Substitutions in a minibinder against a bacterial polyketide cyclase

Target, a bacterial polyketide cyclase: MWTKTSSLIVDGLSANKVWKVWTDVNQWHTWQDDIEYATLESEFKKGAVLKFKPKGGPKINIELIEVRENSMFIDLTKFPLARMYDSHELIEHGNKLEIKSTLKIEGPLSWLWKKLVAESVASGMDKQLSRLIEKSKNV

Starting design, a 63-residue minibinder: MKISPRVIRVLERMLSRAKSTENPKKRAEFIELVFDFLSEIENPEDEDALVDKFLSKIDELEK

Predicted structure:
């Protein structure tokens, strides 16, 4: 099992503003520079499946397996013989907001899918959290 | 699942090609081939033929 966590703490930004940006899948391409497309044709809720294609990576379906409004969501990508989980959290500490992503990959071929996909995703996590904050300040 | 040494070599070659490919479209095509290969490997009629087929597809993408 391999895991990577990225987090930032910001002042003066509410969880609900970040939530609106983070869950607007159809607009992910406007602030994430490492994706070709992301689309969701349904509500952002547990059981929803979004279509996703990273630049230089495969077309994948991502299932939302947990959604708690303004607080967190977890999605699942199924690779052959591996499972990738991406956890997204908004944690309020008084007047500060912690924005946290945790990427985990497990399974018999997790070493392969880690090298092909997960490490590339992880390398951009800090940058994408910063861009999420900047986008969220304008909503 | 048991993965033969020959299948491991194929996966390592596909990984090496994907890592060295600067063109994102070609990199994605290599990764899609890994999806296809693993979908077929569980019960191949002829593992060597399957491996040769995917190695040939990798070489074609480099042209």
């Amino acid at each position: 099992m391999w895991t990577k966590t990225s987090s930032l703490i910001v002042d003066g930004l509410s969880a609900n503003k970040v939530w609106k940006v983070w869950t607007d899948v159809n607009q992910w391409h406007t602030w994430q520079d490492d994706i070709e497309y992301a689309t969701l044709e349904s509500e952002f809720k547990k059981g929803a499946v979004l279509k996703f294609k990273p630049k230089g990576g495969p077309k994948i379906n991502i299932e939302l397996i947990e959604v708690r409004e303004n607080s967190m969501f977890i999605d699942l990508t199924k690779f052959p013989l591996a499972r990738m989980y991406d956890s997204h959290e908004l944690i309020e500490h008084g007047n500060k907001l912690e924005i946290k992503s945790t990427l985990k990959i497990e399974g018999p071929l997790s070493w392969l899918w880690k090298k092909l996909v997960a490490e590339s995703v992880a390398s951009g996590m800090d940058k994408q959290l910063s861009r999420l904050i900047e986008k969220s300040k304008n909503v | 699942m048991k993965i033969s040494p020959r299948v491991i070599r194929v996966l390592e070659r596909m990984l090496s090609r994907a890592k060295s490919t600067e063109n994102p479209k070609k990199r994605a095509e290599f990764i899609e081939l890994v999806f296809d290969f693993l979908s077929e490997i569980e019960n191949p009629e002829d593992e060597d033929a399957l491996v040769d087929k995917f190695l040939s597809k990798i070489d074609e993408l480099e042209k």

The site combined two target loops, G56 to K59 and the region around P80, with a largely hydrophobic stretch from L109 to L116. The binder's second helix laid I31, V34, F35 and L38 across this surface, while its R27 and E32 hydrogen-bonded to the target backbone. The first helix added L11 and L15. All structures and effects on binding were computed, and none has been tested experimentally. Each trial was made from and compared with the reference, the best design up to that point.

Trial 1, R27W, ranked far worse than the starting design. R27, early in the binder's second helix, had hydrogen-bonded to the backbone of target L116, and the variant could not be placed reliably on the target. A rigid indole probably could not reproduce the reach and bonding geometry of arginine.

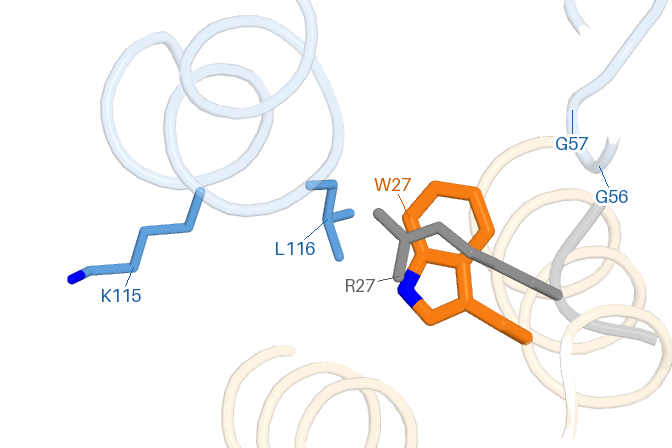
R27W, with the old side chain in gray, the new one in orange and target G56, G57, K115 and L116 in blue. The close-ups each come from a single predicted structure, whose polar contacts are dashed; the text goes by what most predictions agree on, which may be fewer bonds.

Trial 2 put aspartate at the same position, R27D, and the predicted effect was negative. No dependable binding mode emerged. Aspartate is short and cannot donate a hydrogen bond to a backbone carbonyl, so both replacements may have suffered from losing the link to target L116.

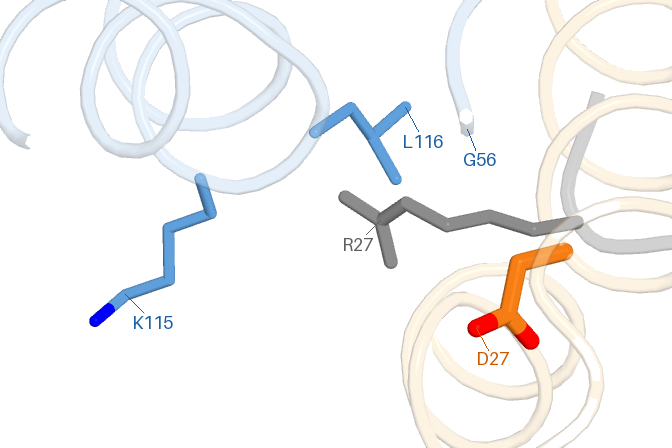
R27D beside target G56, K115 and L116.

In trial 3, R27Y/A28Y gave a much poorer predicted binder. Besides removing the arginine, it placed a large ring where binder A28 had lain against target G56 and G57. Crowding at that loop was plausible, but the modeled arrangement was uncertain, and losing R27 could have been enough.

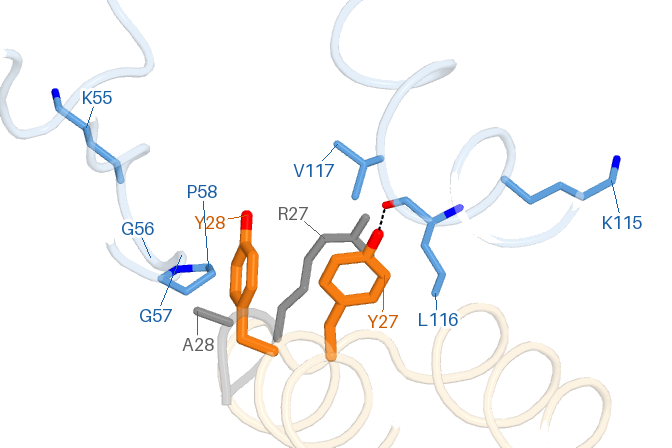
R27Y/A28Y with target K55 to P58 and K115 to V117.

Trial 4, L15K, left the ranking about the same. On the binder's first helix, L15 had touched target K115 and L116; lysine kept both and also reached W111 and L112. Its long aliphatic stem could apparently stand in for leucine, but the wider contact brought no advantage and was not carried forward.

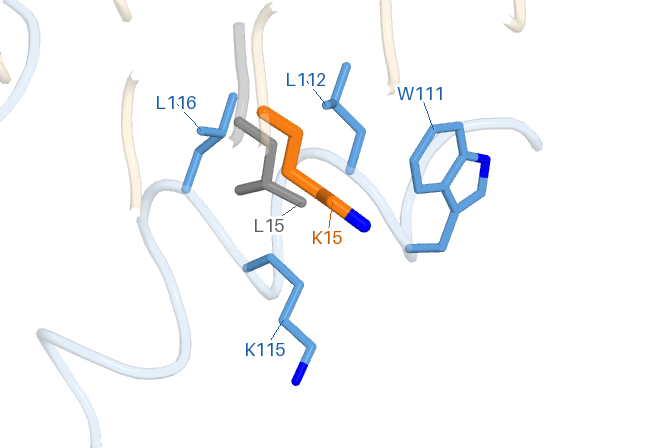
L15K among target W111, L112, K115 and L116.

E32D, in trial 5, was predicted to be roughly neutral. Binder E32 had rested on target P58 and hydrogen-bonded to the backbone of K59. The shorter aspartate lost that bond and only grazed P58, while binder L15 picked up target L112. Either the bond contributed little or the new contact offset it. The reference kept E32.

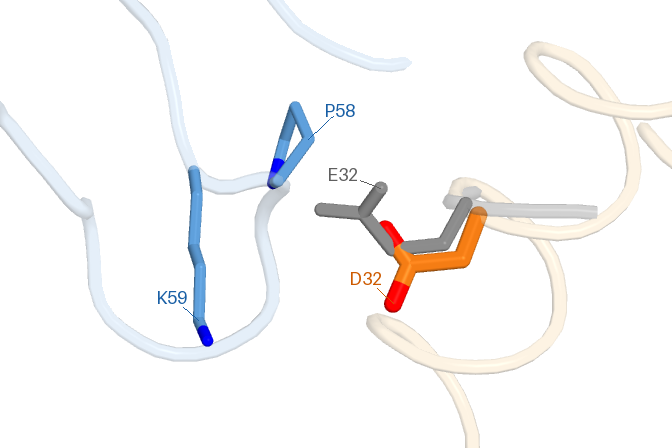
E32D next to target P58 and K59.

Trial 6 tested I31W and produced a large predicted loss. Binder I31 had sat in the middle of the interface between target P58 and L116. With tryptophan there, the binder had no well-defined placement, suggesting that the space between loop and helix was too tight for the ring.

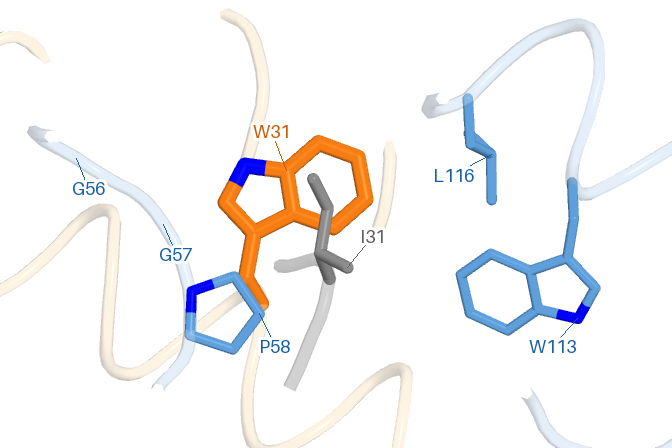
I31W with target G56, G57, P58, W113 and L116.

Trial 7, I31E/L38Y, ranked far worse. It put a charge at the binder's nonpolar position 31 and enlarged L38, which had nestled against target P80, L109 and W113. The resulting complex was too uncertain to interpret. Burying a carboxylate and fitting in a tyrosine could each have been costly, and their effects were not separated.

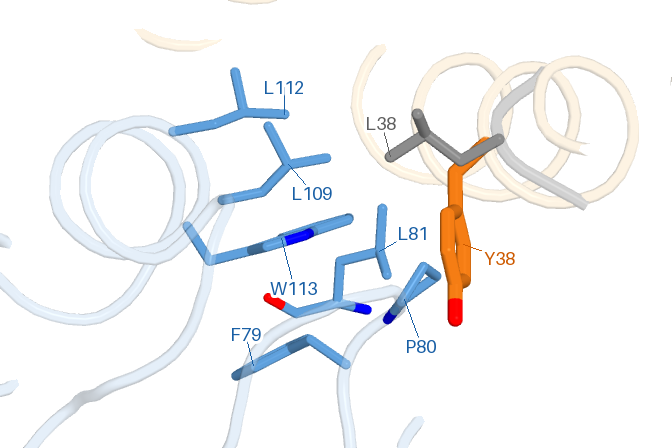
L38Y laid onto the earlier design's pose, with target F79, P80, L81, L109, L112 and W113.

In trial 8, L11H/P24E was predicted to destabilize the complex. Binder L11 had met target L109 and L112, whereas P24, at the start of the second helix, only brushed target G56. A polar histidine may have suited the two leucines poorly, though without a trustworthy structure or a single substitution, P24E could not be ruled out.

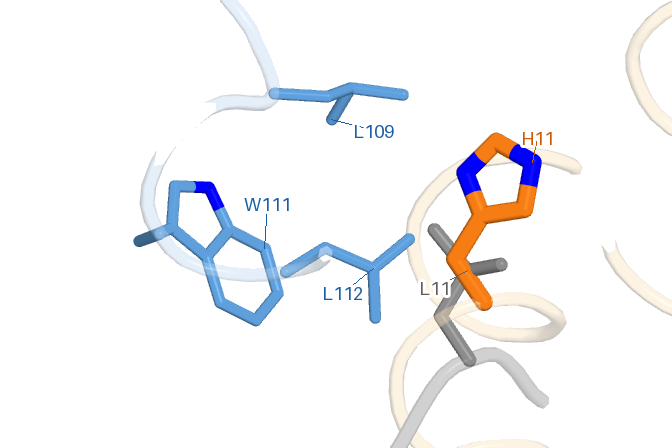
L11H near target L109, W111 and L112.

Trial 9 combined M1Y/L38F, and the predicted effect was strongly negative. The binder's terminal M1 had lain on target L81, close to where L38 met P80, L109 and W113. The variant's contacts could not be assigned. Both designs with an aromatic residue at 38 had now fared badly, hinting at limited room, although each carried a second substitution.

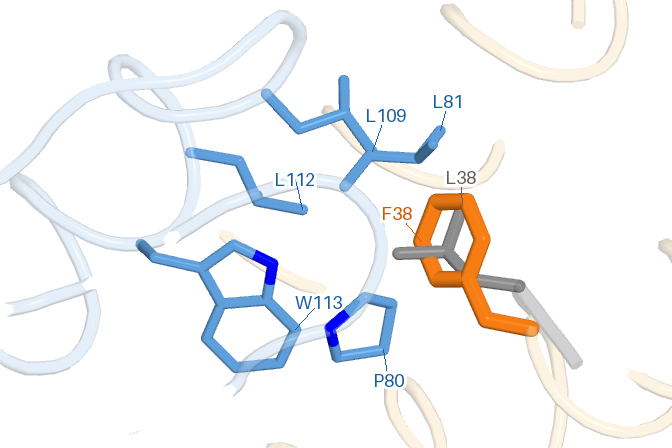
L38F with target P80, L81, L109, L112 and W113.

L15K/V34L, trial 10, was a poorer predicted binder and found no convincing fit on the target. Since L15K alone had been neutral, suspicion fell on V34L or on the combination. Binder V34 had sat against target W113 and L116, where the longer, differently branched leucine may have disturbed close packing.

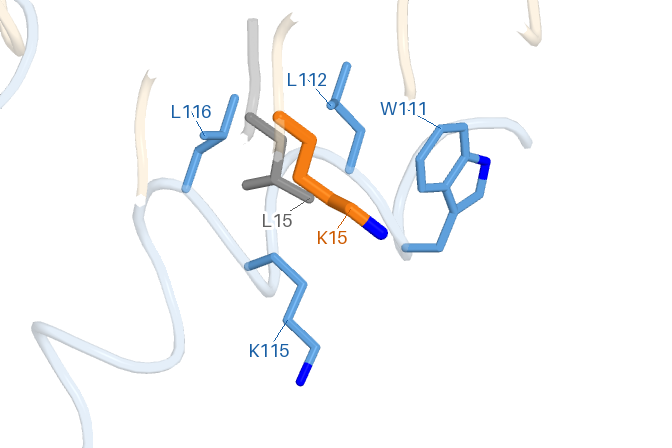
L15K facing target W111, L112, K115 and L116.

Trial 11, L11V/L15M, ranked about level with the reference. The smaller valine kept target L112 but lost L109, while methionine added target W111 and L112 to the existing contacts with K115 and L116. The changes may have balanced, or both may have been minor. Neither was retained.

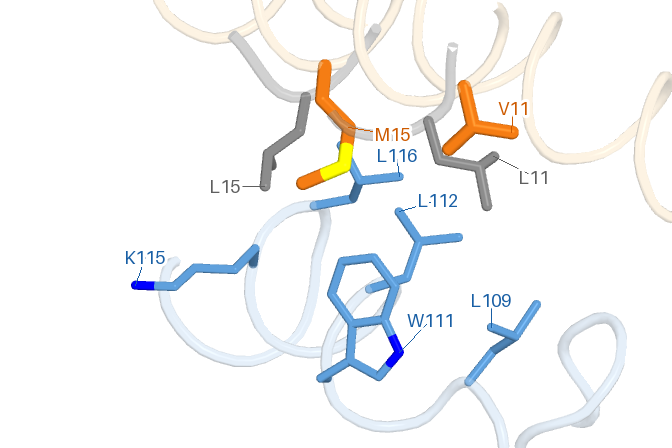
L11V/L15M with target L109, W111, L112, K115 and L116.

Trial 12 introduced L15W, which was predicted to destabilize the complex greatly. Leucine's contacts with target K115 and L116 gave way to an unresolved binding mode. Because lysine and methionine had been tolerated, binder position 15 seemed to accept flexible chains more readily than a broad, rigid ring. The starting design remained the reference.

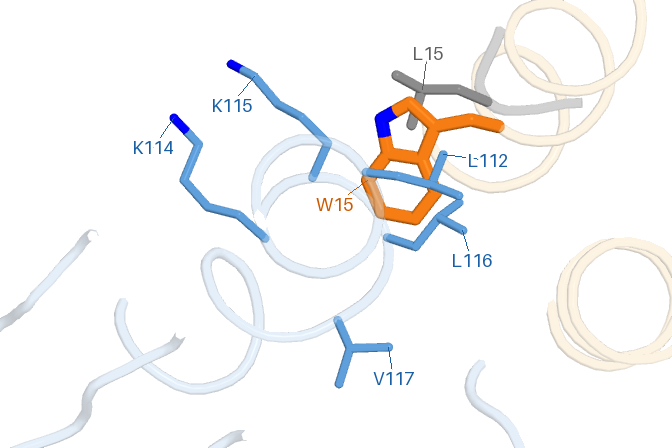
L15W laid onto the earlier design's pose, with target L112 and K114 to V117.

Trial 13 introduced F35W, which ranked better. On the binder's second helix, F35 had contacted target F79, P80 and W113. Tryptophan kept these and extended to P58 and I60, so the larger ring probably filled hydrophobic space that phenylalanine had left open. Elsewhere, binder L15 gained target L112 as L11 lost it, and binder I3 lost target L109. This variant became the reference.

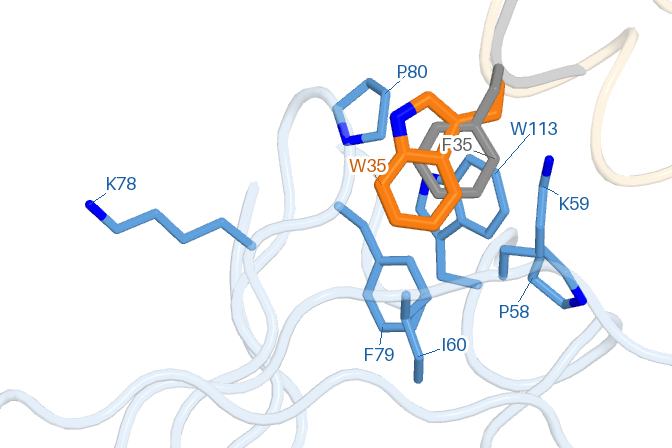
F35W among target P58, I60, F79, P80 and W113.

In trial 14, A28K/E32D brought a large predicted loss against the new reference. Binder A28 and E32 had both faced the target's G56 to K59 loop, and the variant could not be positioned with confidence. E32D had been neutral in the earlier background, making A28K the likelier cause. A long, positive side chain may have crowded the glycines or been repelled by nearby target lysines.

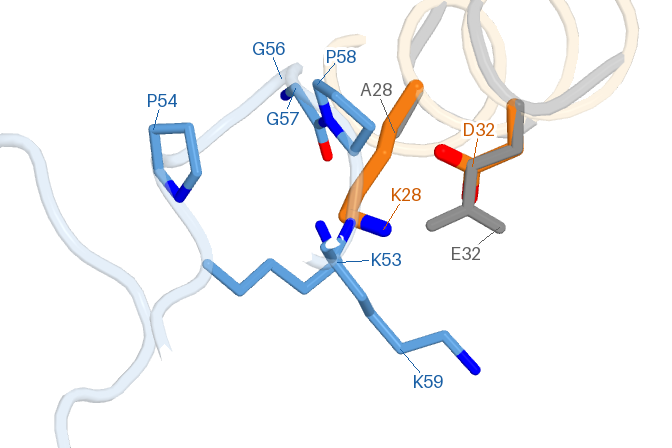
A28K/E32D laid onto the earlier design's pose, with target K53, P54 and G56 to K59.

Trial 15, A18T/A28S, gave a better predicted binder. In the binder's loop, A18 had scarcely reached target L116, and threonine now rested against it. Serine at 28 exchanged alanine's packing on target G56 and G57 for hydrogen bonds to K53 and the backbone of G57, while binder V34 lost contact with target L116. A small hydroxyl plausibly suited a spot too confined for tyrosine or lysine, but neither substitution was tested alone. Both joined F35W in the reference.

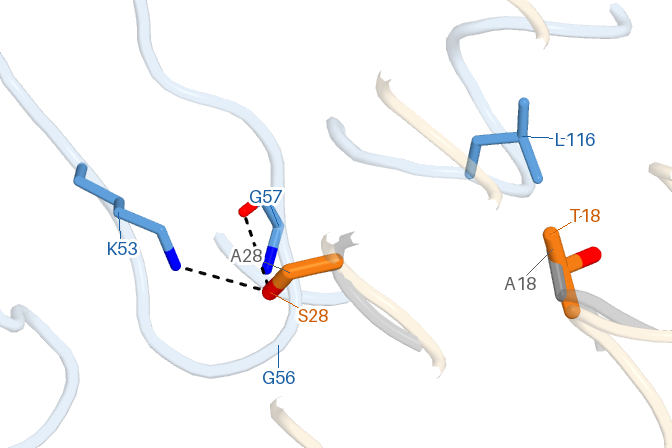
A18T/A28S with target K53, G56, G57 and L116.

For E12R/S39L, in trial 16, the predicted effect was positive. Binder E12 had made no consistent contact, whereas arginine lay against target W111, a pairing that can favor a cation over an aromatic face. Binder S39 had only skimmed target P80, and leucine gave that ring a nonpolar partner. Contacts also appeared from binder M1 and I3 to target L81, binder L15 traded target L112 for K115, and binder E32 stopped packing against target K59. Either substitution could have supplied the gain, and both were kept.

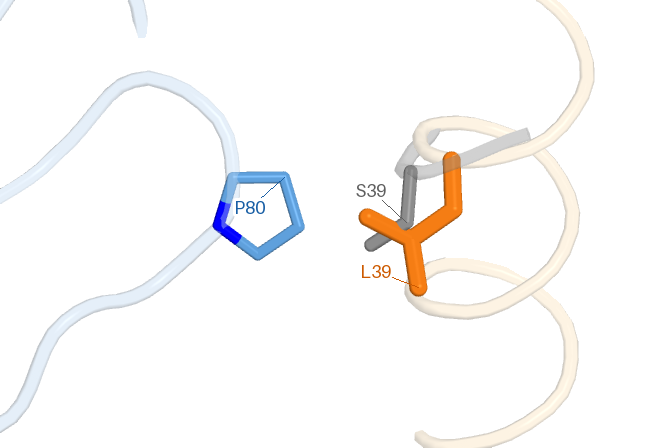
S39L beside target P80.

The best design overall carried E12R/A18T/A28S/F35W/S39L and ranked far better than the start, with a confidently modeled interface. Its sequence was: MKISPRVIRVLRRMLSRTKSTENPKKRSEFIELVWDFLLEIENPEDEDALVDKFLSKIDELEK

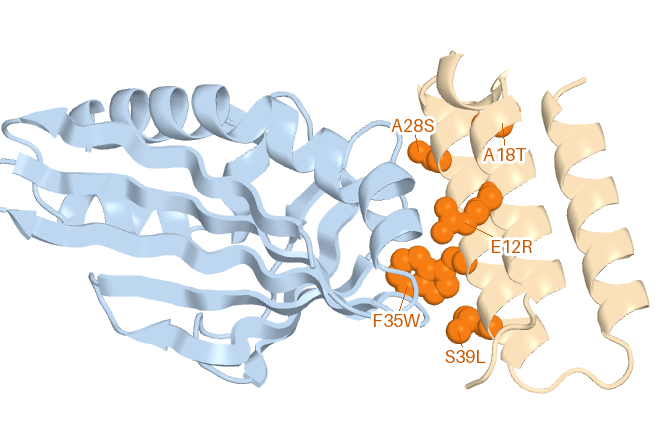
The whole final complex, with the target in pale blue, the binder in pale orange and side chains that differ from the start as orange spheres.

The predictions favored a binder whose second helix presented a closely fitted hydrophobic face to target P58, P80, W113 and L116. Binder I31, V34 and L38 formed its aliphatic core, with tryptophan preferred at 35, where it reached target I60 as well as F79. Polar residues bordered that face: binder R27 bonded to the backbone of target G56 and L116 in the final model, S28 to target K53 and G57, and E32, where aspartate was also tolerated, to the backbone of target K59. The first helix accepted leucine or a flexible chain at 15. Arginine at 12, threonine at 18 and leucine at 39 accompanied gains, though like serine at 28 they were tested only in pairs.

The predictions most clearly disfavored replacing binder R27 or putting tryptophan at 15 or 31. Paired substitutions argued less firmly against large residues at 28, charge at 31, leucine at 34, aromatics at 38 and histidine at 11. Added bulk appeared to help only where the target left room for it.